# Side-chain chemistry at a minibinder interface with a Knr4/Smi1-like protein

A surface that mixes charged and nonpolar side chains poses a difficult problem for a binder, because covering the hydrocarbon also displaces water from the neighbouring charges. The site examined here, on a Knr4/Smi1-like domain-containing protein from Actinomycetes, was of this kind, with leucines and aromatic rings lying among arginines and acidic residues. All structures and effects on binding were computed, not measured in an experiment.

The target sequence was: MDSTSSEAIRGIRTVFEAVIAGGLRRESVVGATDAEIDTALAAQGVSGAPSAVREVLRLVGKFSGLWLTGSGFGVRAMTSAMKANALATLDTLPSHGIGDPASALVLVEHQAYEYHLIDGADLGQSDPPVWLVTEGETAIADAAWPSTTQWFRWAAPDISRFRERLEVLREVGKPHLPAWAEDIRL

The starting design, a three-helix minibinder of 66 residues, was: MLTYEQAKRMFKKEFSRAREESRESGESFRLVLENRLRDFEFFLRQEFGPEYRAYYPKLLEYLRRR

The predicted pose of the binder on its target:
């Protein structure tokens, strides 16, 4: 393992451990095995993952807990259908800057209109940029996160935000703890 | 049951918090808001059921114009 791969892996782990330290219960997530990751990659026609992406999936890729709640994310979501939908969304744009869409690795689908993906041209990088692709009136394709590590930090549950929502629930007359409260230290 | 006025107040807090978070972190307001609204919509669906769908598009559109 070379120094750029080691640095990418360390960056992902640093983000993860900061979220745990901030109050996410470690048992709320389950990492995927390398076999499960390779199956997801094969389903999308991708032979290898950037080191940062593999580490993300090793940490939270089987059961992602509060990571990207409400979105399709993780090895069970990374299907050929997800990729087909992402490419169809790209085709609705008049132009985009993605260099190799056919080889893209699609990480996230949110409600069939928003995708997070890695340009196939960047799969050789250890910590590549992540693209935001959307359709509809606000359609874009944009390399919104300069690195997978920055994307992972952005995607992380903000534990302070979840705690604030418990306060809001009490303010609107719903004092019972929601199910997701079990995933965080109060 | 969540009323429309309660939902509106919660949405206003989300926008206000997103602006604060954007200013403090340096991330774009659009990305910060996108992240907050994703898990907020999930939260509303889990806590209040499908009835929030009658409010959510109109309320989001209202707040984006401000």

Each variant was made by substituting binder residues in the template, meaning the best design obtained up to that point.

## 1. E to F at position 47

This variant was predicted to associate with the target about as readily as the template. In helix 2, E47 had made a backbone hydrogen bond to target K174. Phenylalanine kept that bond and added packing against target L169, K174 and P178, while binder F43 reached target V168. The contacts did not explain why the extra packing brought no benefit, and the substitution was not retained.

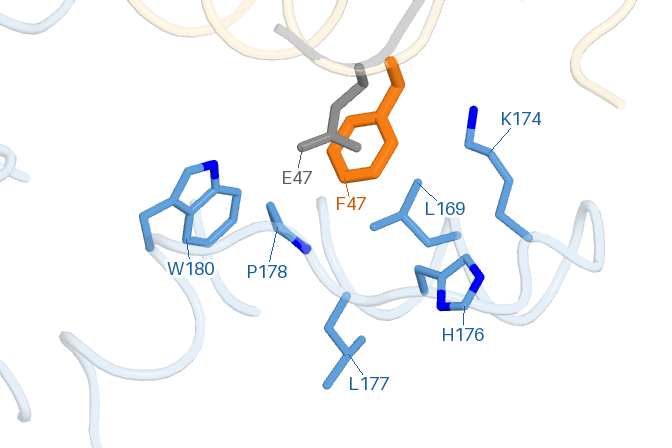
E to F at position 47, with the old side chain in gray, the new one in orange and target residues, including L169, K174 and P178, in blue. These views use one predicted model apiece and draw its polar contacts as dashes; a bond that most other predictions lack is treated as absent in the text.

## 2. E to I at position 14 and E to D at position 41

Judged against the template, the modelled hold on the target was looser. E14 in helix 1 had formed a salt bridge with target R165, and E41 in helix 2 a hydrogen bond with target Q111. The variant could not be placed reliably, so its contacts were unknown. Isoleucine cannot pair with a charge and aspartate has a shorter reach than glutamate, so either might have contributed. Both were discarded.

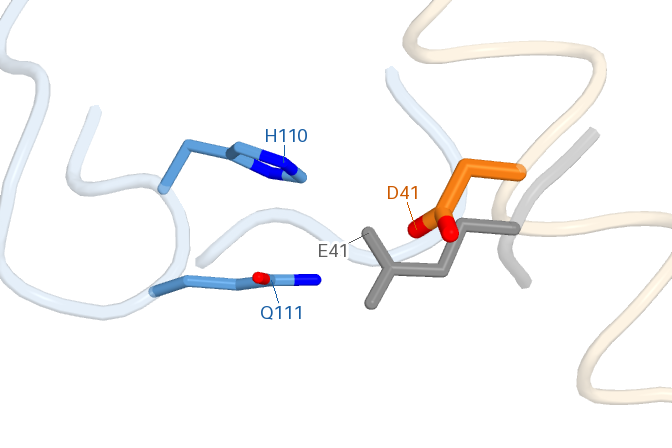
E to D at position 41, beside target H110 and Q111.

## 3. M to G at position 1 and R to Y at position 36

The computed effect on binding was favorable, and this variant became the template. R36 in helix 2 had held a positive charge near target R161 and R165. Tyrosine still packed against R161, and added a backbone hydrogen bond to it and a hydrogen bond to target D158. R161 also exchanged binder partners, leaving E21 and N35 for E14 and R17. Relief of repulsion was a plausible explanation, although the terminal substitution, which had no persistent contact before or after, was not tested separately.

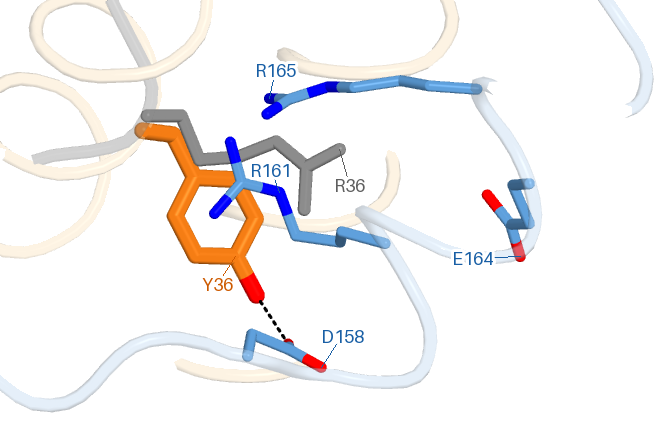
R to Y at position 36, with target D158, R161, E164 and R165.

## 4. E to L at position 34 and N to R at position 35

Relative to the template, predicted binding improved, and both helix 2 substitutions were carried forward. E34 had lain close to the like charge of target E114, whereas leucine rested against target E114, L132 and W154. R35 preserved the asparagine's packing on target W154 and its hydrogen bond to that residue's backbone. Binder D39 gained a hydrogen bond to target T69, although binder Y36 lost its hydrogen bonds. Exchanging repulsion for nonpolar contact may have helped, but the contributions of the two substitutions were not resolved.

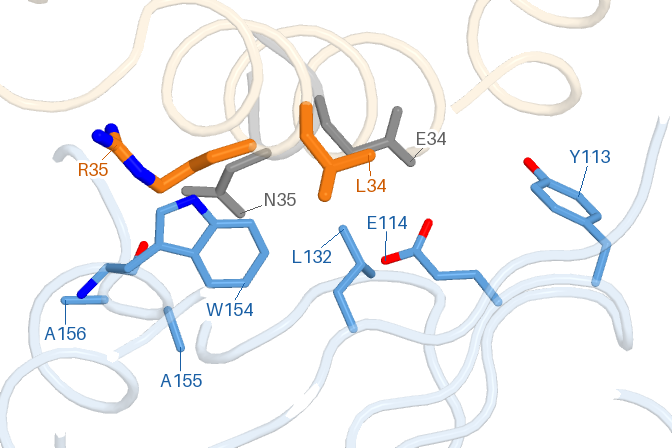
E to L at position 34 and N to R at position 35, near target E114, L132 and W154.

## 5. D to E at position 39

The variant was expected to associate about as readily as the template, which was kept. In helix 2, the longer acid gave up the hydrogen bond to target T69 for a salt bridge with target R161 and a hydrogen bond to the backbone of target D158. It also approached the negative charge of D158, so gains and costs may have cancelled.

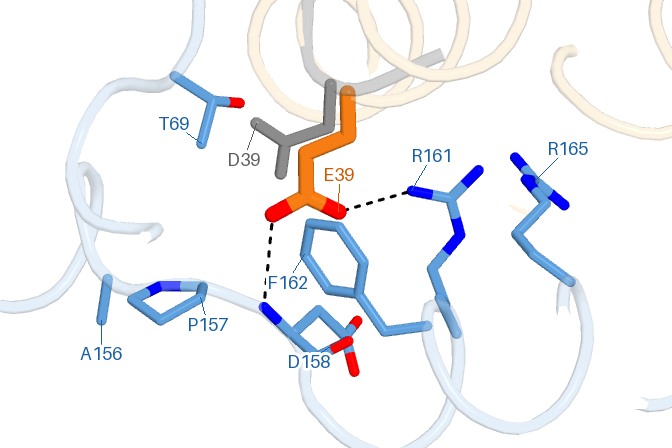
D to E at position 39, among target T69, D158 and R161.

## 6. R to Q at position 65

The predicted hold on the target was neither appreciably firmer nor looser. Neither side chain at this helix 3 position made a lasting contact with the target, which probably explained why removing the charge mattered little. The template retained its arginine.

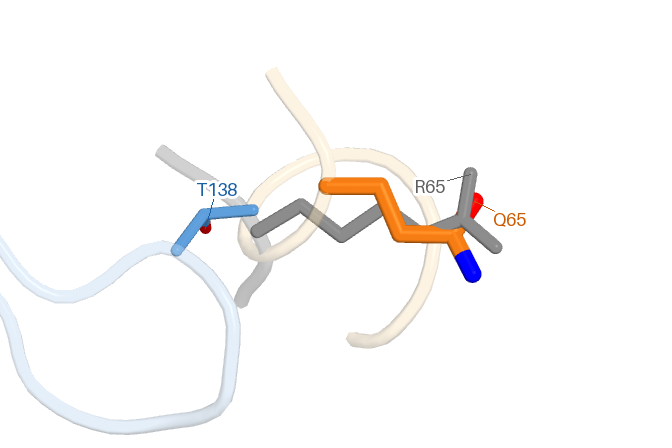
R to Q at position 65, shown with target T138.

## 7. L to R at position 31 and R to K at position 65

The pair was strongly unfavorable for modelled binding and was rejected. L31 in helix 2 had packed against target A144 and W145, with a backbone hydrogen bond to target W154. Arginine preserved these contacts and added a hydrogen bond to the backbone of A144, while position 65 remained unengaged. The cost of stripping water from a charge on a nonpolar patch offered a likely explanation, although the substitution at position 31 was never isolated.

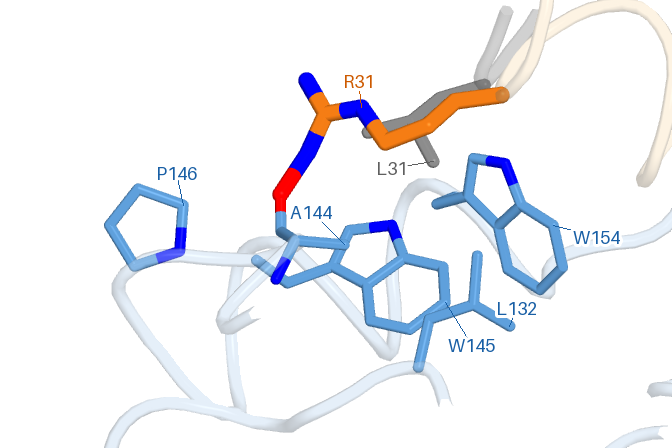
L to R at position 31, with target A144, W145 and W154.

## 8. F to E at position 43

Predicted binding deteriorated sharply, and the template stood. F43 in helix 2 had lain against target R165, L169 and W180. Glutamate touched the same residues and formed a salt bridge with R165. That pairing apparently could not compensate for losing the aromatic ring and placing a carboxylate beside leucine and tryptophan.

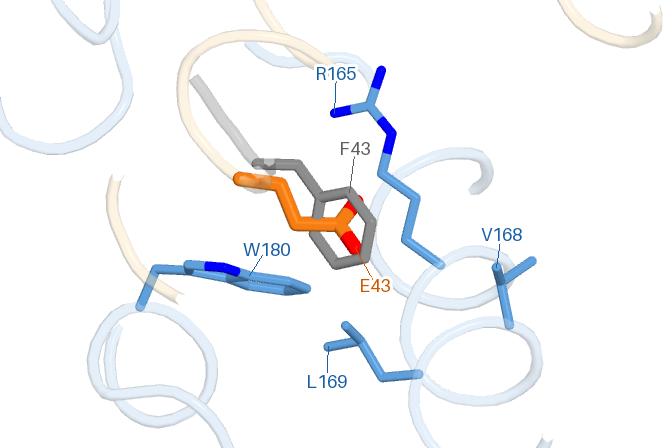
F to E at position 43, with target R165, V168, L169 and W180.

## 9. E to R at position 41

This variant was predicted to associate more readily than the template and replaced it. In helix 2, glutamate had hydrogen-bonded to target H110 and Q111; arginine bonded to Q111 and also packed against it. Nearby, binder R38 gained packing on target A155 and a hydrogen bond to the backbone of target A156, while binder R35 lost its bond to the backbone of target W154. The benefit may have come from removing the acid, or from this rearrangement, as much as from arginine itself.

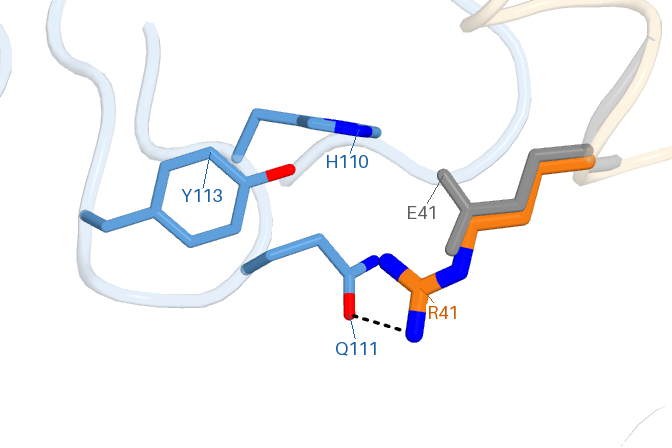
E to R at position 41, beside target H110, Q111 and Y113.

## 10. S to E at position 16 and D to E at position 39

The computed hold was looser than the template's, and neither substitution was kept. Position 16 in helix 1 had no stable target contact in either form. E39 stayed against target F162 but traded the hydrogen bond to target T69 for one to the backbone of target D158 and a salt bridge with target R165. Binder R38 lost its contacts with target A155 and A156. Because E39 alone had been roughly neutral in an earlier template, the decline could have reflected this disturbance of R38, the added charge at position 16, or both.

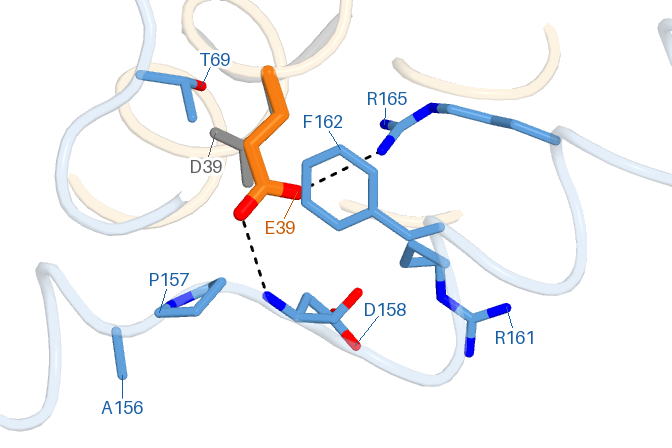
D to E at position 39, with target T69, A156, D158, F162 and R165.

## 11. Q to S at position 46

The modelled effect was essentially neutral for binding, leaving the template in place. Both glutamine and serine at this helix 2 position only grazed target W180, so shortening the side chain presumably sacrificed little.

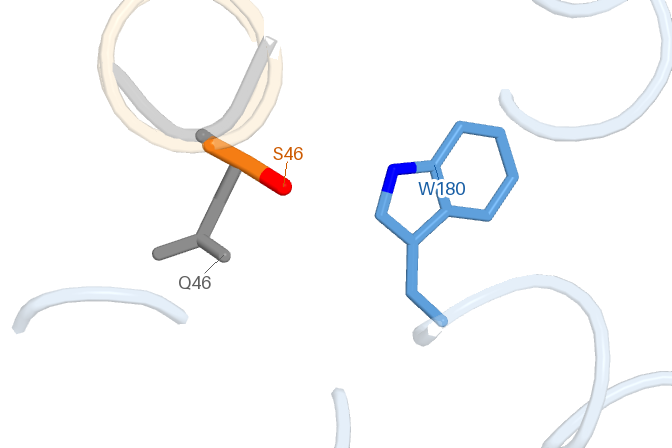
Q to S at position 46, near target W180.

## 12. S to E at position 16, R to E at 23, R to S at 35 and R to E at 41

Relative to the template, computed binding deteriorated, and the set was dropped. Positions 16 and 23 in helix 1 made no sustained target contact before or after. In helix 2, S35 kept the packing on target W154 and hydrogen-bonded to target R161, while E41 regained its bond to target H110 but no longer packed against target Q111. Binder E14 lost its salt bridge with R161. The result was consistent with reversing the gain of variant 9, but the combined shift toward negative charge prevented attribution to any one position.

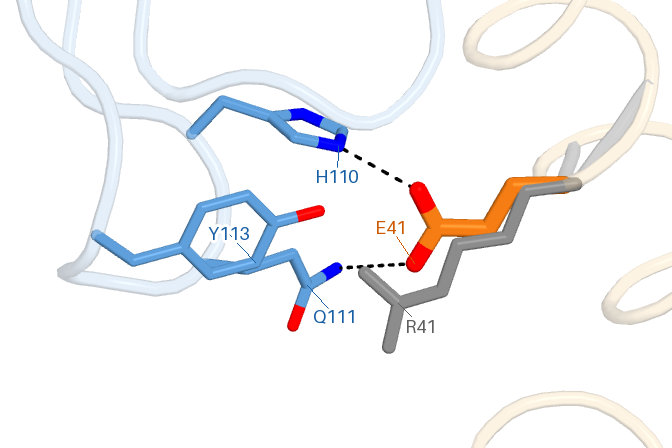
R to E at position 41, with target H110, Q111 and Y113.

## 13. E to D at position 14 and F to Y at position 43

The variant was predicted to associate far less readily than the template and was set aside. E14 had bridged to target R161 and R165, and F43 had fitted against target R165, V168, L169 and W180. No dependable arrangement of the new complex emerged. The shorter acid might have fallen short of the arginines, or the tyrosine hydroxyl might have been poorly accommodated among nonpolar groups.

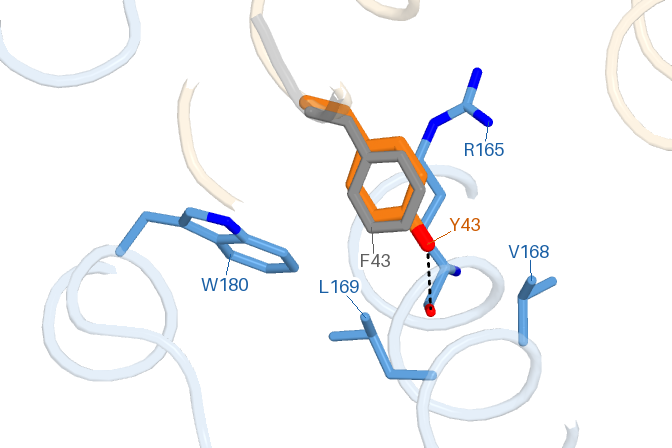
F to Y at position 43, among target R165, V168, L169 and W180.

## 14. L to F at position 31 and F to Y at position 42

The expected hold on the target was far looser, so the template was retained. In helix 2, L31 had covered target A144 and W145, and F42 had nestled among target L66, T69, F162 and W180. Both substitutions added bulk, and tyrosine also added polarity. Crowding or an unsatisfied hydroxyl was conceivable, but the variant's placement was too uncertain to show either.

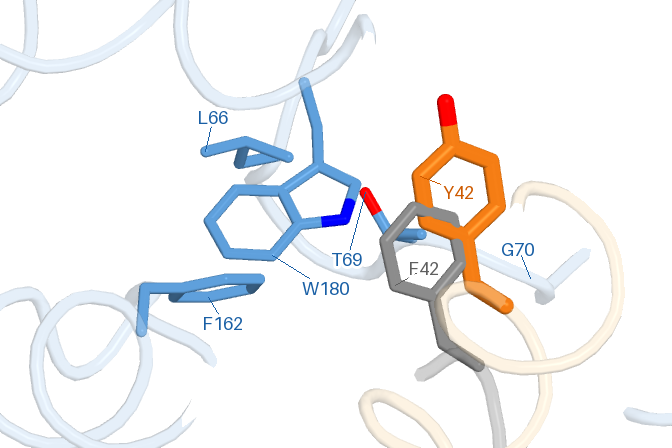
F to Y at position 42, with target L66, T69, F162 and W180.

## 15. R to E at position 17, S to T at 25, R to F at 41 and E to L at 51

The predicted effect was favorable for binding, and all four substitutions were adopted. R17 in helix 1 had paired with target E164 but lay near the like charge of target R161; glutamate instead formed a salt bridge with R161. F41 relinquished the contacts with target Q111, against which binder Y56 now packed. Positions 25 in helix 1 and 51 in helix 3 remained without regular target contacts. Binder G1 gained a backbone hydrogen bond with target V172, and binder Q46 settled against target W180. Better charge matching at R161 was a reasonable interpretation, although no substitution was tested alone.

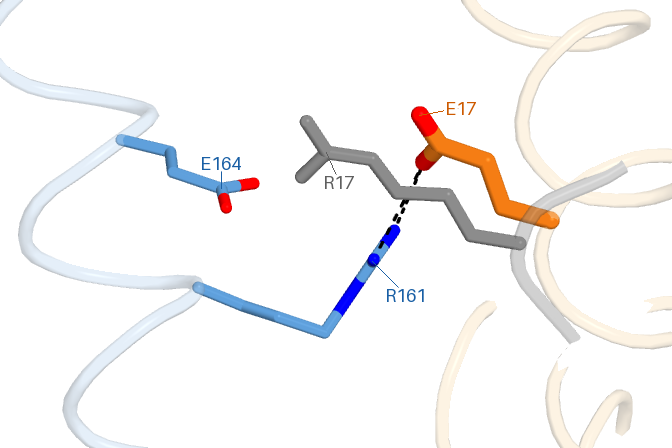
R to E at position 17, beside target R161 and E164.

## The resulting design and the preferences of the site

Variant 15 was the best design overall, with far better predicted binding than the starting design and a confidently modelled interface. It carried the substitutions G1, E17, T25, L34, R35, Y36, F41 and L51.

Its sequence was: GLTYEQAKRMFKKEFSEAREESRETGESFRLVLLRYLRDFFFFLRQEFGPLYRAYYPKLLEYLRRR

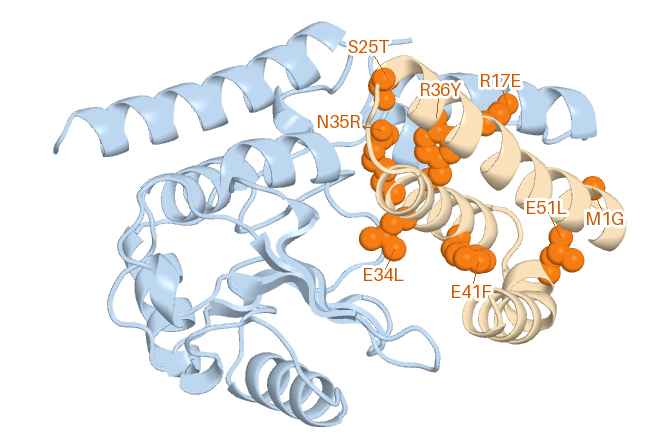
The whole final complex, with the target in pale blue, the binder in pale orange and side chains that differ from the start as orange spheres.

The predictions favored an interface carried by a nonpolar face of binder helix 2. Leucines at positions 31 and 34 covered target A144, W145, L132 and W154, and phenylalanines at 42 and 43 met target L66, F162, L169 and W180. Between them, binder R38 bonded to the target backbone at A155 and A156, and binder D39 to target T69. Around target R161 and R165, the preferred designs presented glutamates at 14 and 17 and an uncharged tyrosine at 36, although this evidence came from combined substitutions. Designs with arginine or phenylalanine at 41 fared better than those with an acid, while positions 46, 47 and 65 tolerated the single substitutions tried.

The predictions argued most directly against an acid at position 43, even with a salt bridge available. Less directly, they disfavored charge or extra bulk at 31, tyrosine at 42 or 43, loss of glutamate at 14, and like charges facing target E114 or R161.